The target is a helix-turn-helix transcriptional regulator from Actinomycetota.

Target sequence: MNTRVVYEVRRGGDMGAAVAAARRDRGLTQAELAEQLGIDRGYLAAIETGRTNRLIEHLLRALRRLGADVTVTWPAAPSAGASRVDR

Starting antibody Fv, with each chain numbered sequentially: VH: QVQLQESGPGLVKPSETLSLTCAVSGYPINSDYLYGWIRQPPGKGLEWIGSIDIKGNTWYNPSLKSRVTISVDTSKNQFSLKLSSVTAADTAVYYCAGLDLDIDAFDNWGQGTLVTVSS VL: QSVLTQPPSVSAAPGQKVTISCSGSSSNIGIFDVSWYQQLPGTAPKLLIYDNNQRPSGIPDRFSGSKSGTSATLGITGLQTGDEADYYCGTWDLGDNAVFGGGTKLEIK

Predicted starting complex, target first:
Amino acid sequence: MNTRVVYEVRRGGDMGAAVAAARRDRGLTQAELAEQLGIDRGYLAAIETGRTNRLIEHLLRALRRLGADVTVTWPAAPSAGASRVDR
Amino acid sequence: QVQLQESGPGLVKPSETLSLTCAVSGYPINSDYLYGWIRQPPGKGLEWIGSIDIKGNTWYNPSLKSRVTISVDTSKNQFSLKLSSVTAADTAVYYCAGLDLDIDAFDNWGQGTLVTVSS
Amino acid sequence: QSVLTQPPSVSAAPGQKVTISCSGSSSNIGIFDVSWYQQLPGTAPKLLIYDNNQRPSGIPDRFSGSKSGTSATLGITGLQTGDEADYYCGTWDLGDNAVFGGGTKLEIK
Repeated sequence: MNTRVVYEVRRGGDMGAAVAAARRDRGLTQAELAEQLGIDRGYLAAIETGRTNRLIEHLLRALRRLGADVTVTWPAAPSAGASRVDR
Repeated sequence: QVQLQESGPGLVKPSETLSLTCAVSGYPINSDYLYGWIRQPPGKGLEWIGSIDIKGNTWYNPSLKSRVTISVDTSKNQFSLKLSSVTAADTAVYYCAGLDLDIDAFDNWGQGTLVTVSS
Repeated sequence: QSVLTQPPSVSAAPGQKVTISCSGSSSNIGIFDVSWYQQLPGTAPKLLIYDNNQRPSGIPDRFSGSKSGTSATLGITGLQTGDEADYYCGTWDLGDNAVFGGGTKLEIK
């Protein structure tokens, strides 16, 4: 049974922080993830730094006012000492 | 109580750079706000110039974007505006303001400072 | 031309009611919440209404706001001479711009 990371999102910038955390758990650099996604590395860096927009912020505010919680989840990184395959 | 106060030269020559600083007091610059600049030419309406968050991400009015730089210095609890290549059309009262992200509105404004562009 | 359209001026007598309209589009008011700002003569703007119809602490309930479709309205009842000011609506657009109306001068006659 795999443990899942649960990352709470309150602001649009938390979406990018979740991307950064999930990327690090996978052992990927920003350059490697950007290549996999077919996007500019600088664009990915801006997202991970917390770049957001008004629409994302508006939607997250609406959900908060409805009492909703927003989370991003992913499988946790393997335990210490486990071998990893680069992606 | 949060207070914002603009400072900088009140007179700038054409083609030079307008440079203003907003000092934030009473509370640290934080992630619950964006920090913005809005200007108002004499007798005219409000124009948003741009905003910045605590991490340095910026949003600029497209009509000014090529000439605008906004920066933040959390160690001094300040944010700043530079507007390059000014003309008489840039003469205005310049306000700094805090945008509260929970209400998506500018709920705290500085008193404003008049900047005149003249030879 | 301002992105949001407001009448240039409105006037009314003390004690009366006035409304100030703010007309936008499907890409701004149609999506995003509207705020209103009061600017008394010689002063900085002050937030009067946020979230279409909410009042910050200290704003009396004779100030009200509403939004329908791509338009918003500020209502002021029980007009007082101290209400003589410029009033601006504000919102956002899909390009992440803050946008304002051109302002409405309220005259108390």

Nothing here was measured: all structures and outcomes are computed predictions.

## Design 1: light 92

Light W92, in CDR-L3, rests against target R54. What would you expect from light W92T? Expect stronger binding, the prediction says. Threonine still touches R54 and adds a hydrogen bond, probably outweighing the loss of heavy D104's salt bridge to target R61. The edit is kept.

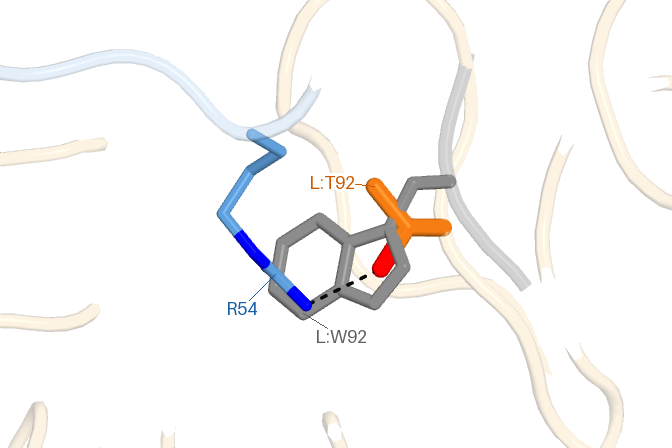
Light W92T beside target R54, with the old side chain gray, the new one orange and target residues blue. Dashes in these pictures mark polar contacts in a single prediction; the text goes by what most predictions agree on, which may be fewer bonds.

## Design 2: CDR-H3 and CDR-L2

Heavy L101 touches target R11 and E57, heavy D102 forms salt bridges with target R11 and R64, and light D51 pairs with target R65. Is heavy L101E + heavy D102F + light D51S a poorer binder than the best design so far? Yes, it is predicted to be far poorer. No reliable binding arrangement emerges. Removing acids from arginine partners may be responsible, though no edit is isolated.

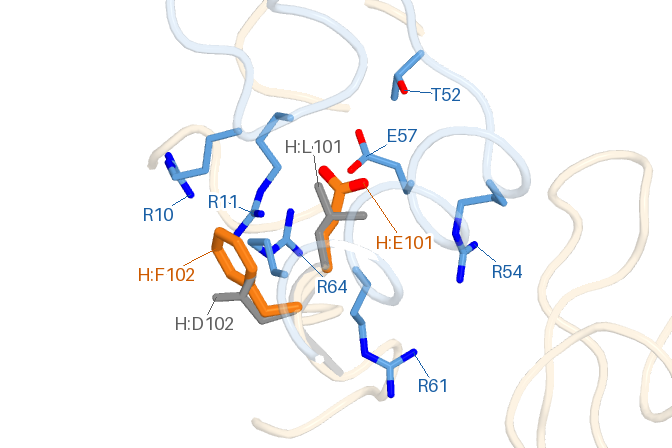
Heavy L101E + D102F laid onto the earlier pose, near target R11, E57, R61 and R64.

## Design 3: CDR-H1, CDR-H3 and CDR-L1

Heavy S31 grazes target R10 and R11, while light D33 pairs with target R61, and heavy D102 with R11 and R64. Tighter or looser after heavy S31D + heavy D102Y + light D33N? Much looser, by prediction. The antibody finds no convincing placement, plausibly because neutral tyrosine and asparagine cannot replace those salt bridges.

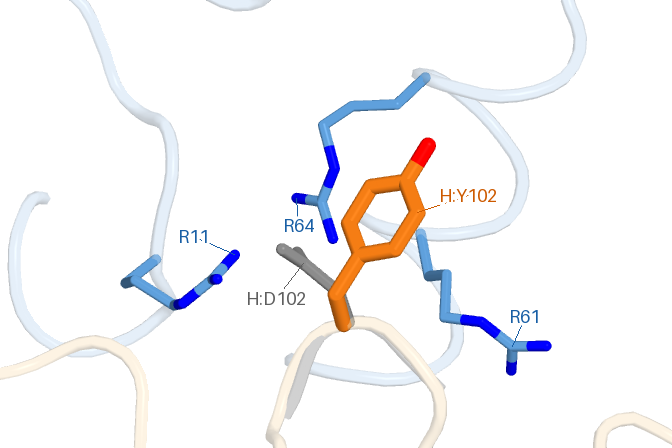
Heavy D102Y laid onto the earlier pose, near target R11, R61 and R64.

## Design 4: heavy 59 and 102

Heavy W59, in CDR-H2, lies against target R51 and T52, and heavy D102 has its arginine partners. Does heavy W59L + heavy D102Y make a better binder? No, a much worse one is predicted. Again the complex is uncertain. Designs 2 to 4 all remove heavy D102, suggesting that its charge matters, although it never changes alone.

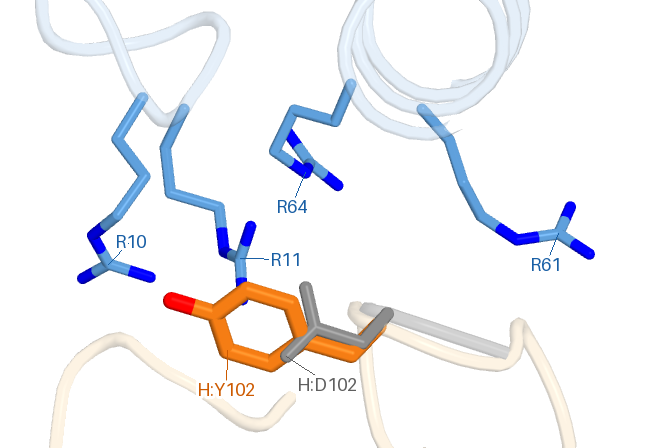
Heavy D102Y laid onto the earlier pose, near target R10, R11, R61 and R64.

## Design 5: heavy 57

Heavy N57, in CDR-H2, touches target R51. Would swapping the best design so far for heavy N57F improve our hit? Yes, it is a predicted improvement. Phenylalanine spreads across target T49, G50 and R51, and heavy S31 gains a hydrogen bond to target R10. A flat ring probably covers this turn better. The edit carries forward.

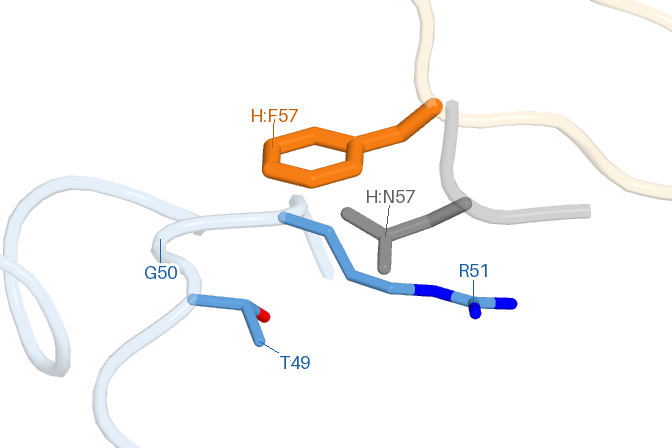
Heavy N57F beside target T49, G50 and R51.

## Design 6: CDR-H2, CDR-L1 and CDR-L3

Heavy T58 brushes target R51, light I31 makes a backbone hydrogen bond with target H58, and light T92 hydrogen-bonds to target R54. What would you expect from heavy T58E + light I31Q + light T92E? Expect far weaker binding, as modelled. No dependable pose appears. The longer side chains may crowd the interface, but the cause remains open.

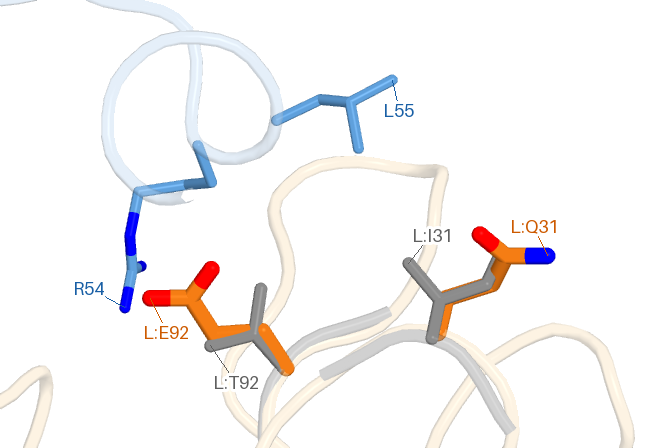
Light I31Q + T92E laid onto the earlier pose, near target R54 and L55.

## Design 7: heavy 57 again

Heavy F57 covers target T49, G50 and R51. Is heavy F57I a poorer binder? Yes, far poorer in the prediction. Isoleucine loses T49, and other heavy-chain contacts with target R10, T52 and E57 disappear. Since phenylalanine beats both asparagine and isoleucine, the ring's shape and reach seem to matter beyond hydrophobicity.

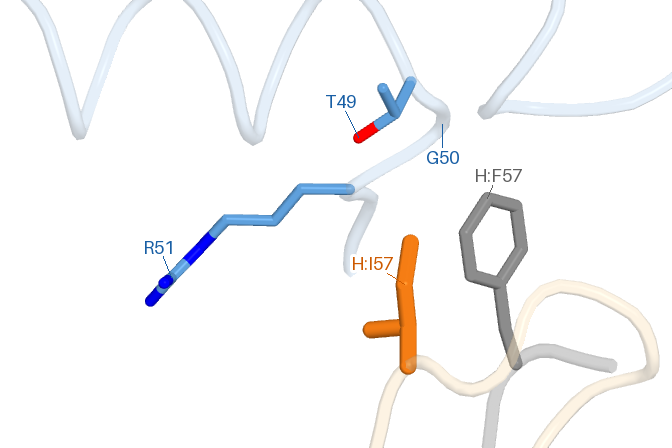
Heavy F57I beside target T49, G50 and R51.

## Design 8: heavy 58 and light 98

Heavy T58 only skims target R51, and light A98, in CDR-L3, has no lasting contact. Tighter or looser after heavy T58S + light A98S? Tighter, the model predicts. Neither serine does much directly, though light S98 grazes target R54. Elsewhere, heavy L34 now meets target T52 and R54, and heavy D53 hydrogen-bonds to T52's backbone. The loops may settle better, despite losing light D33's salt bridge and heavy F57's contact with target G50. Both edits stay.

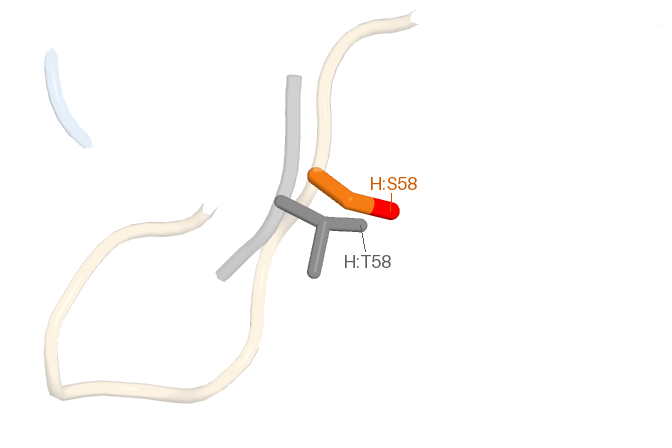
Heavy T58S, with no target residue close enough to draw.

## Design 9: heavy 104

Heavy D104, in CDR-H3, currently forms salt bridges with target R54 and R61. Does heavy D104W make a better binder? No, the computed result is much worse. Tryptophan lies against target N53, R54 and E57, and light D33 regains R61, but the new contacts of heavy L34 and D53 vanish. Bulk apparently cannot substitute for charge between these arginines.

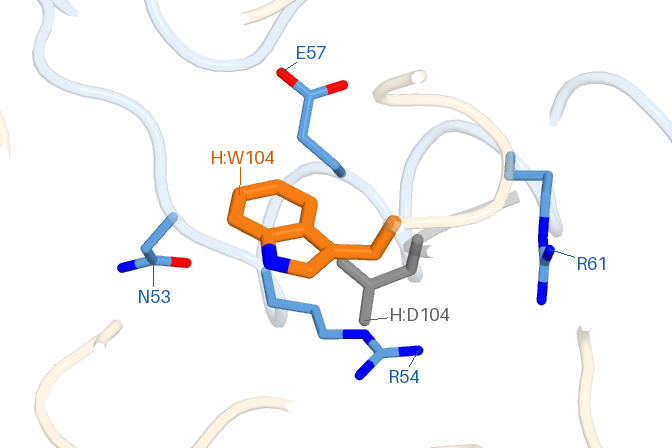
Heavy D104W among target N53, R54, E57 and R61.

## Design 10: CDR-H1 and CDR-H2

Heavy S31 hydrogen-bonds to target R10, heavy L34 touches target T52 and R54, and heavy W59 rests on T52. Would heavy S31D + L34I + W59E improve our hit? Yes, an improvement is predicted. Heavy D31 forms a salt bridge with R10, heavy E59 forms one with target R51, and heavy I34 keeps leucine's contacts. Heavy F57 also reaches target A46. Charge pairing probably helps, though the credit is shared, and all three edits are kept.

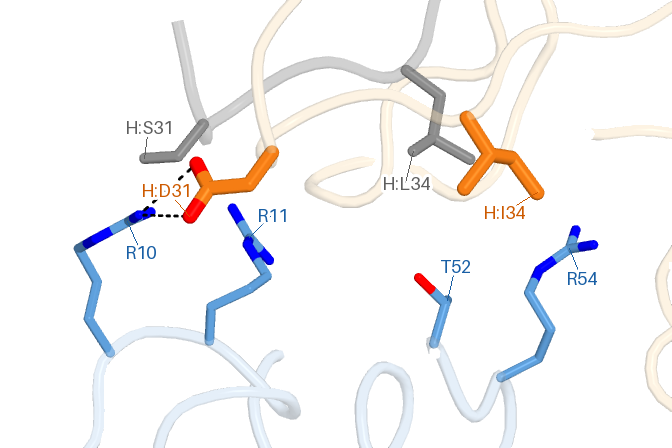
Heavy L34I + S31D near target R10, R11, T52 and R54.

## Design 11: CDR-H2, CDR-H3 and CDR-L2

Heavy D53 hydrogen-bonds to target T52, heavy L101 touches target R11, T52 and E57, and light D51 pairs with target R65. What would you expect from heavy D53Y + heavy L101N + light D51W? Expect weaker binding, according to the model. Asparagine adds hydrogen bonds to target E57 and R61, but tyrosine and tryptophan merely lean on their partners, and heavy I34 loses its contacts. The lost bonds to T52 and R65 likely outweigh the gains.

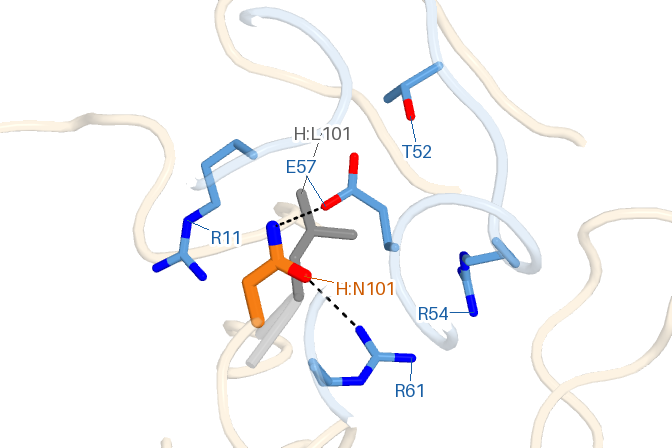
Heavy L101N near target R11, T52, R54, E57 and R61.

## Design 12: heavy 31 and 104, light 32

Heavy D31 pairs with target R10, and heavy D104 with target R54 and R61. Light F32, in CDR-L1, nestles against target R54, L55 and H58. Is heavy D31E + heavy D104A + light F32W a poorer binder? Yes, predicted binding is far poorer. No trustworthy complex forms. Given design 9, losing heavy D104 is a suspect, though the other edits may contribute.

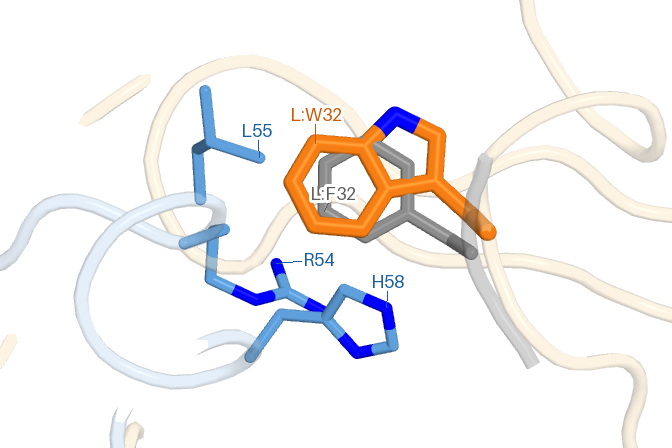
Light F32W laid onto the earlier pose, near target R54, L55 and H58.

## Design 13: light 98

Light S98 now hydrogen-bonds to target R54. Tighter or looser after light S98P? Much looser, as computed. Proline hardly reaches R54, heavy I34 also loses it, and heavy F57 leaves target A46. Proline lacks the hydroxyl and constrains the backbone, so it may also distort the loop.

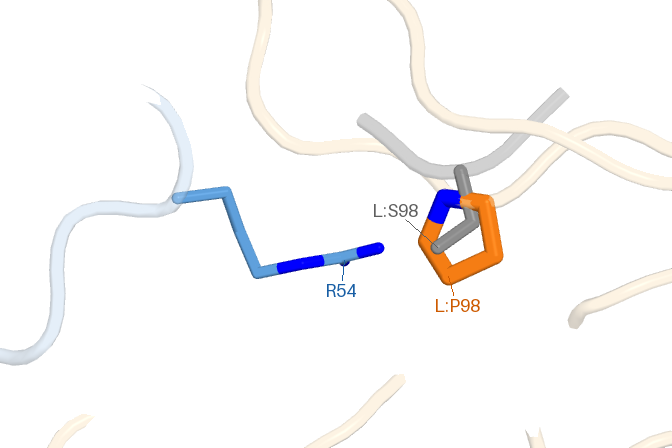
Light S98P beside target R54.

## Design 14: heavy 53 and 99, light 96

Heavy D53 hydrogen-bonds to target T52, heavy L99 touches target R54, and light D96 lies against target N53 and R54. Does heavy D53E + heavy L99I + light D96N make a better binder? No, a worse one is predicted. Glutamate keeps the hydrogen bonds, but isoleucine draws back from R54. Asparagine bonds to the backbone of T52 and R54 while leaving N53, and heavy I34 and L101 lose T52. Even conservative edits seem able to loosen this patch.

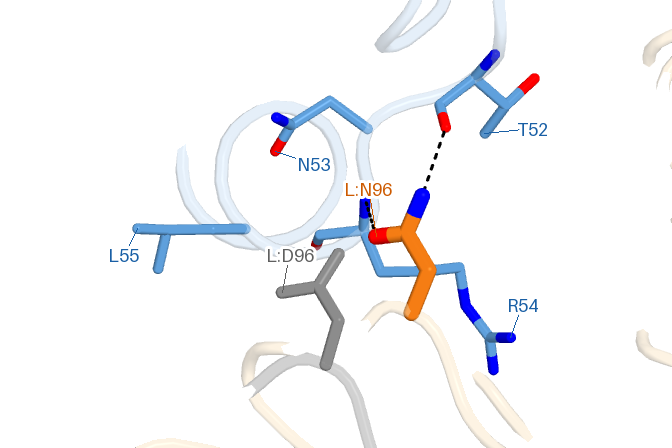
Light D96N near target T52, N53, R54 and L55.

## Design 15: light 32

Light F32 sits against target R54, L55 and H58. Would light F32G improve our hit? No, it is a large predicted setback. The antibody has no credible pose, probably because glycine removes the ring covering the start of this helix and makes the loop more flexible.

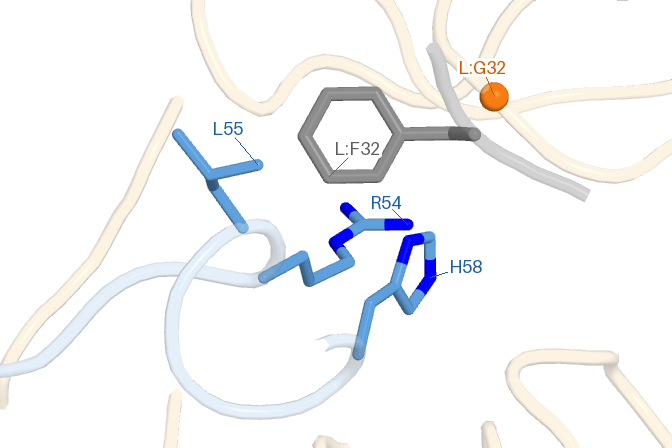
Light F32G laid onto the earlier pose, near target R54, L55 and H58.

## What the target wants

The overall best is design 10, carrying heavy S31D + L34I + N57F + T58S + W59E and light W92T + A98S. It has a confidently modelled interface and is predicted to bind far better than the start.

Final sequence: VH: QVQLQESGPGLVKPSETLSLTCAVSGYPINDDYIYGWIRQPPGKGLEWIGSIDIKGFSEYNPSLKSRVTISVDTSKNQFSLKLSSVTAADTAVYYCAGLDLDIDAFDNWGQGTLVTVSS VL: QSVLTQPPSVSAAPGQKVTISCSGSSSNIGIFDVSWYQQLPGTAPKLLIYDNNQRPSGIPDRFSGSKSGTSATLGITGLQTGDEADYYCGTTDLGDNSVFGGGTKLEIK

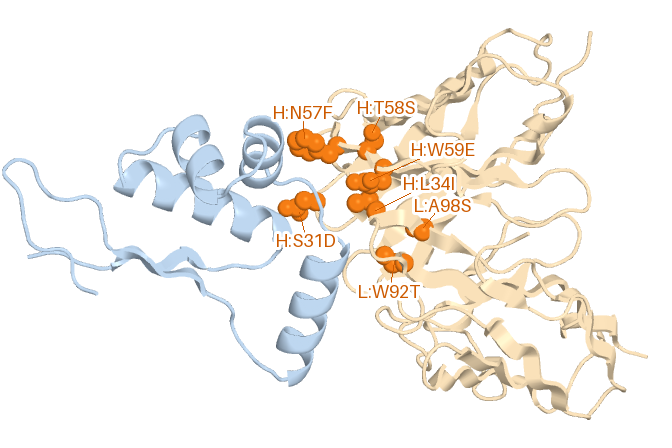
The final complex, with the target pale blue, the binder pale orange and side chains changed from the start as orange spheres.

The predictions favor acids facing this arginine-rich surface. Heavy D31 and D32 meet target R10 and R11, heavy E59 meets R51, heavy D102 meets R11 and R64, heavy D104 meets R54 and R61, and light D51 meets R65. Of these, only heavy D104 is changed alone.

They also favor phenylalanine at heavy 57, over target A46, T49 and R51, and at light 32, over target R54, L55 and H58. Around target T52 and R54, they favor small hydrogen-bonding residues at heavy 53 and light 92 and 98, supported by aliphatic side chains at heavy 34, 99 and 101.

They disfavor neutral replacements for heavy D102 or D104, removing either phenylalanine ring, and proline at light 98.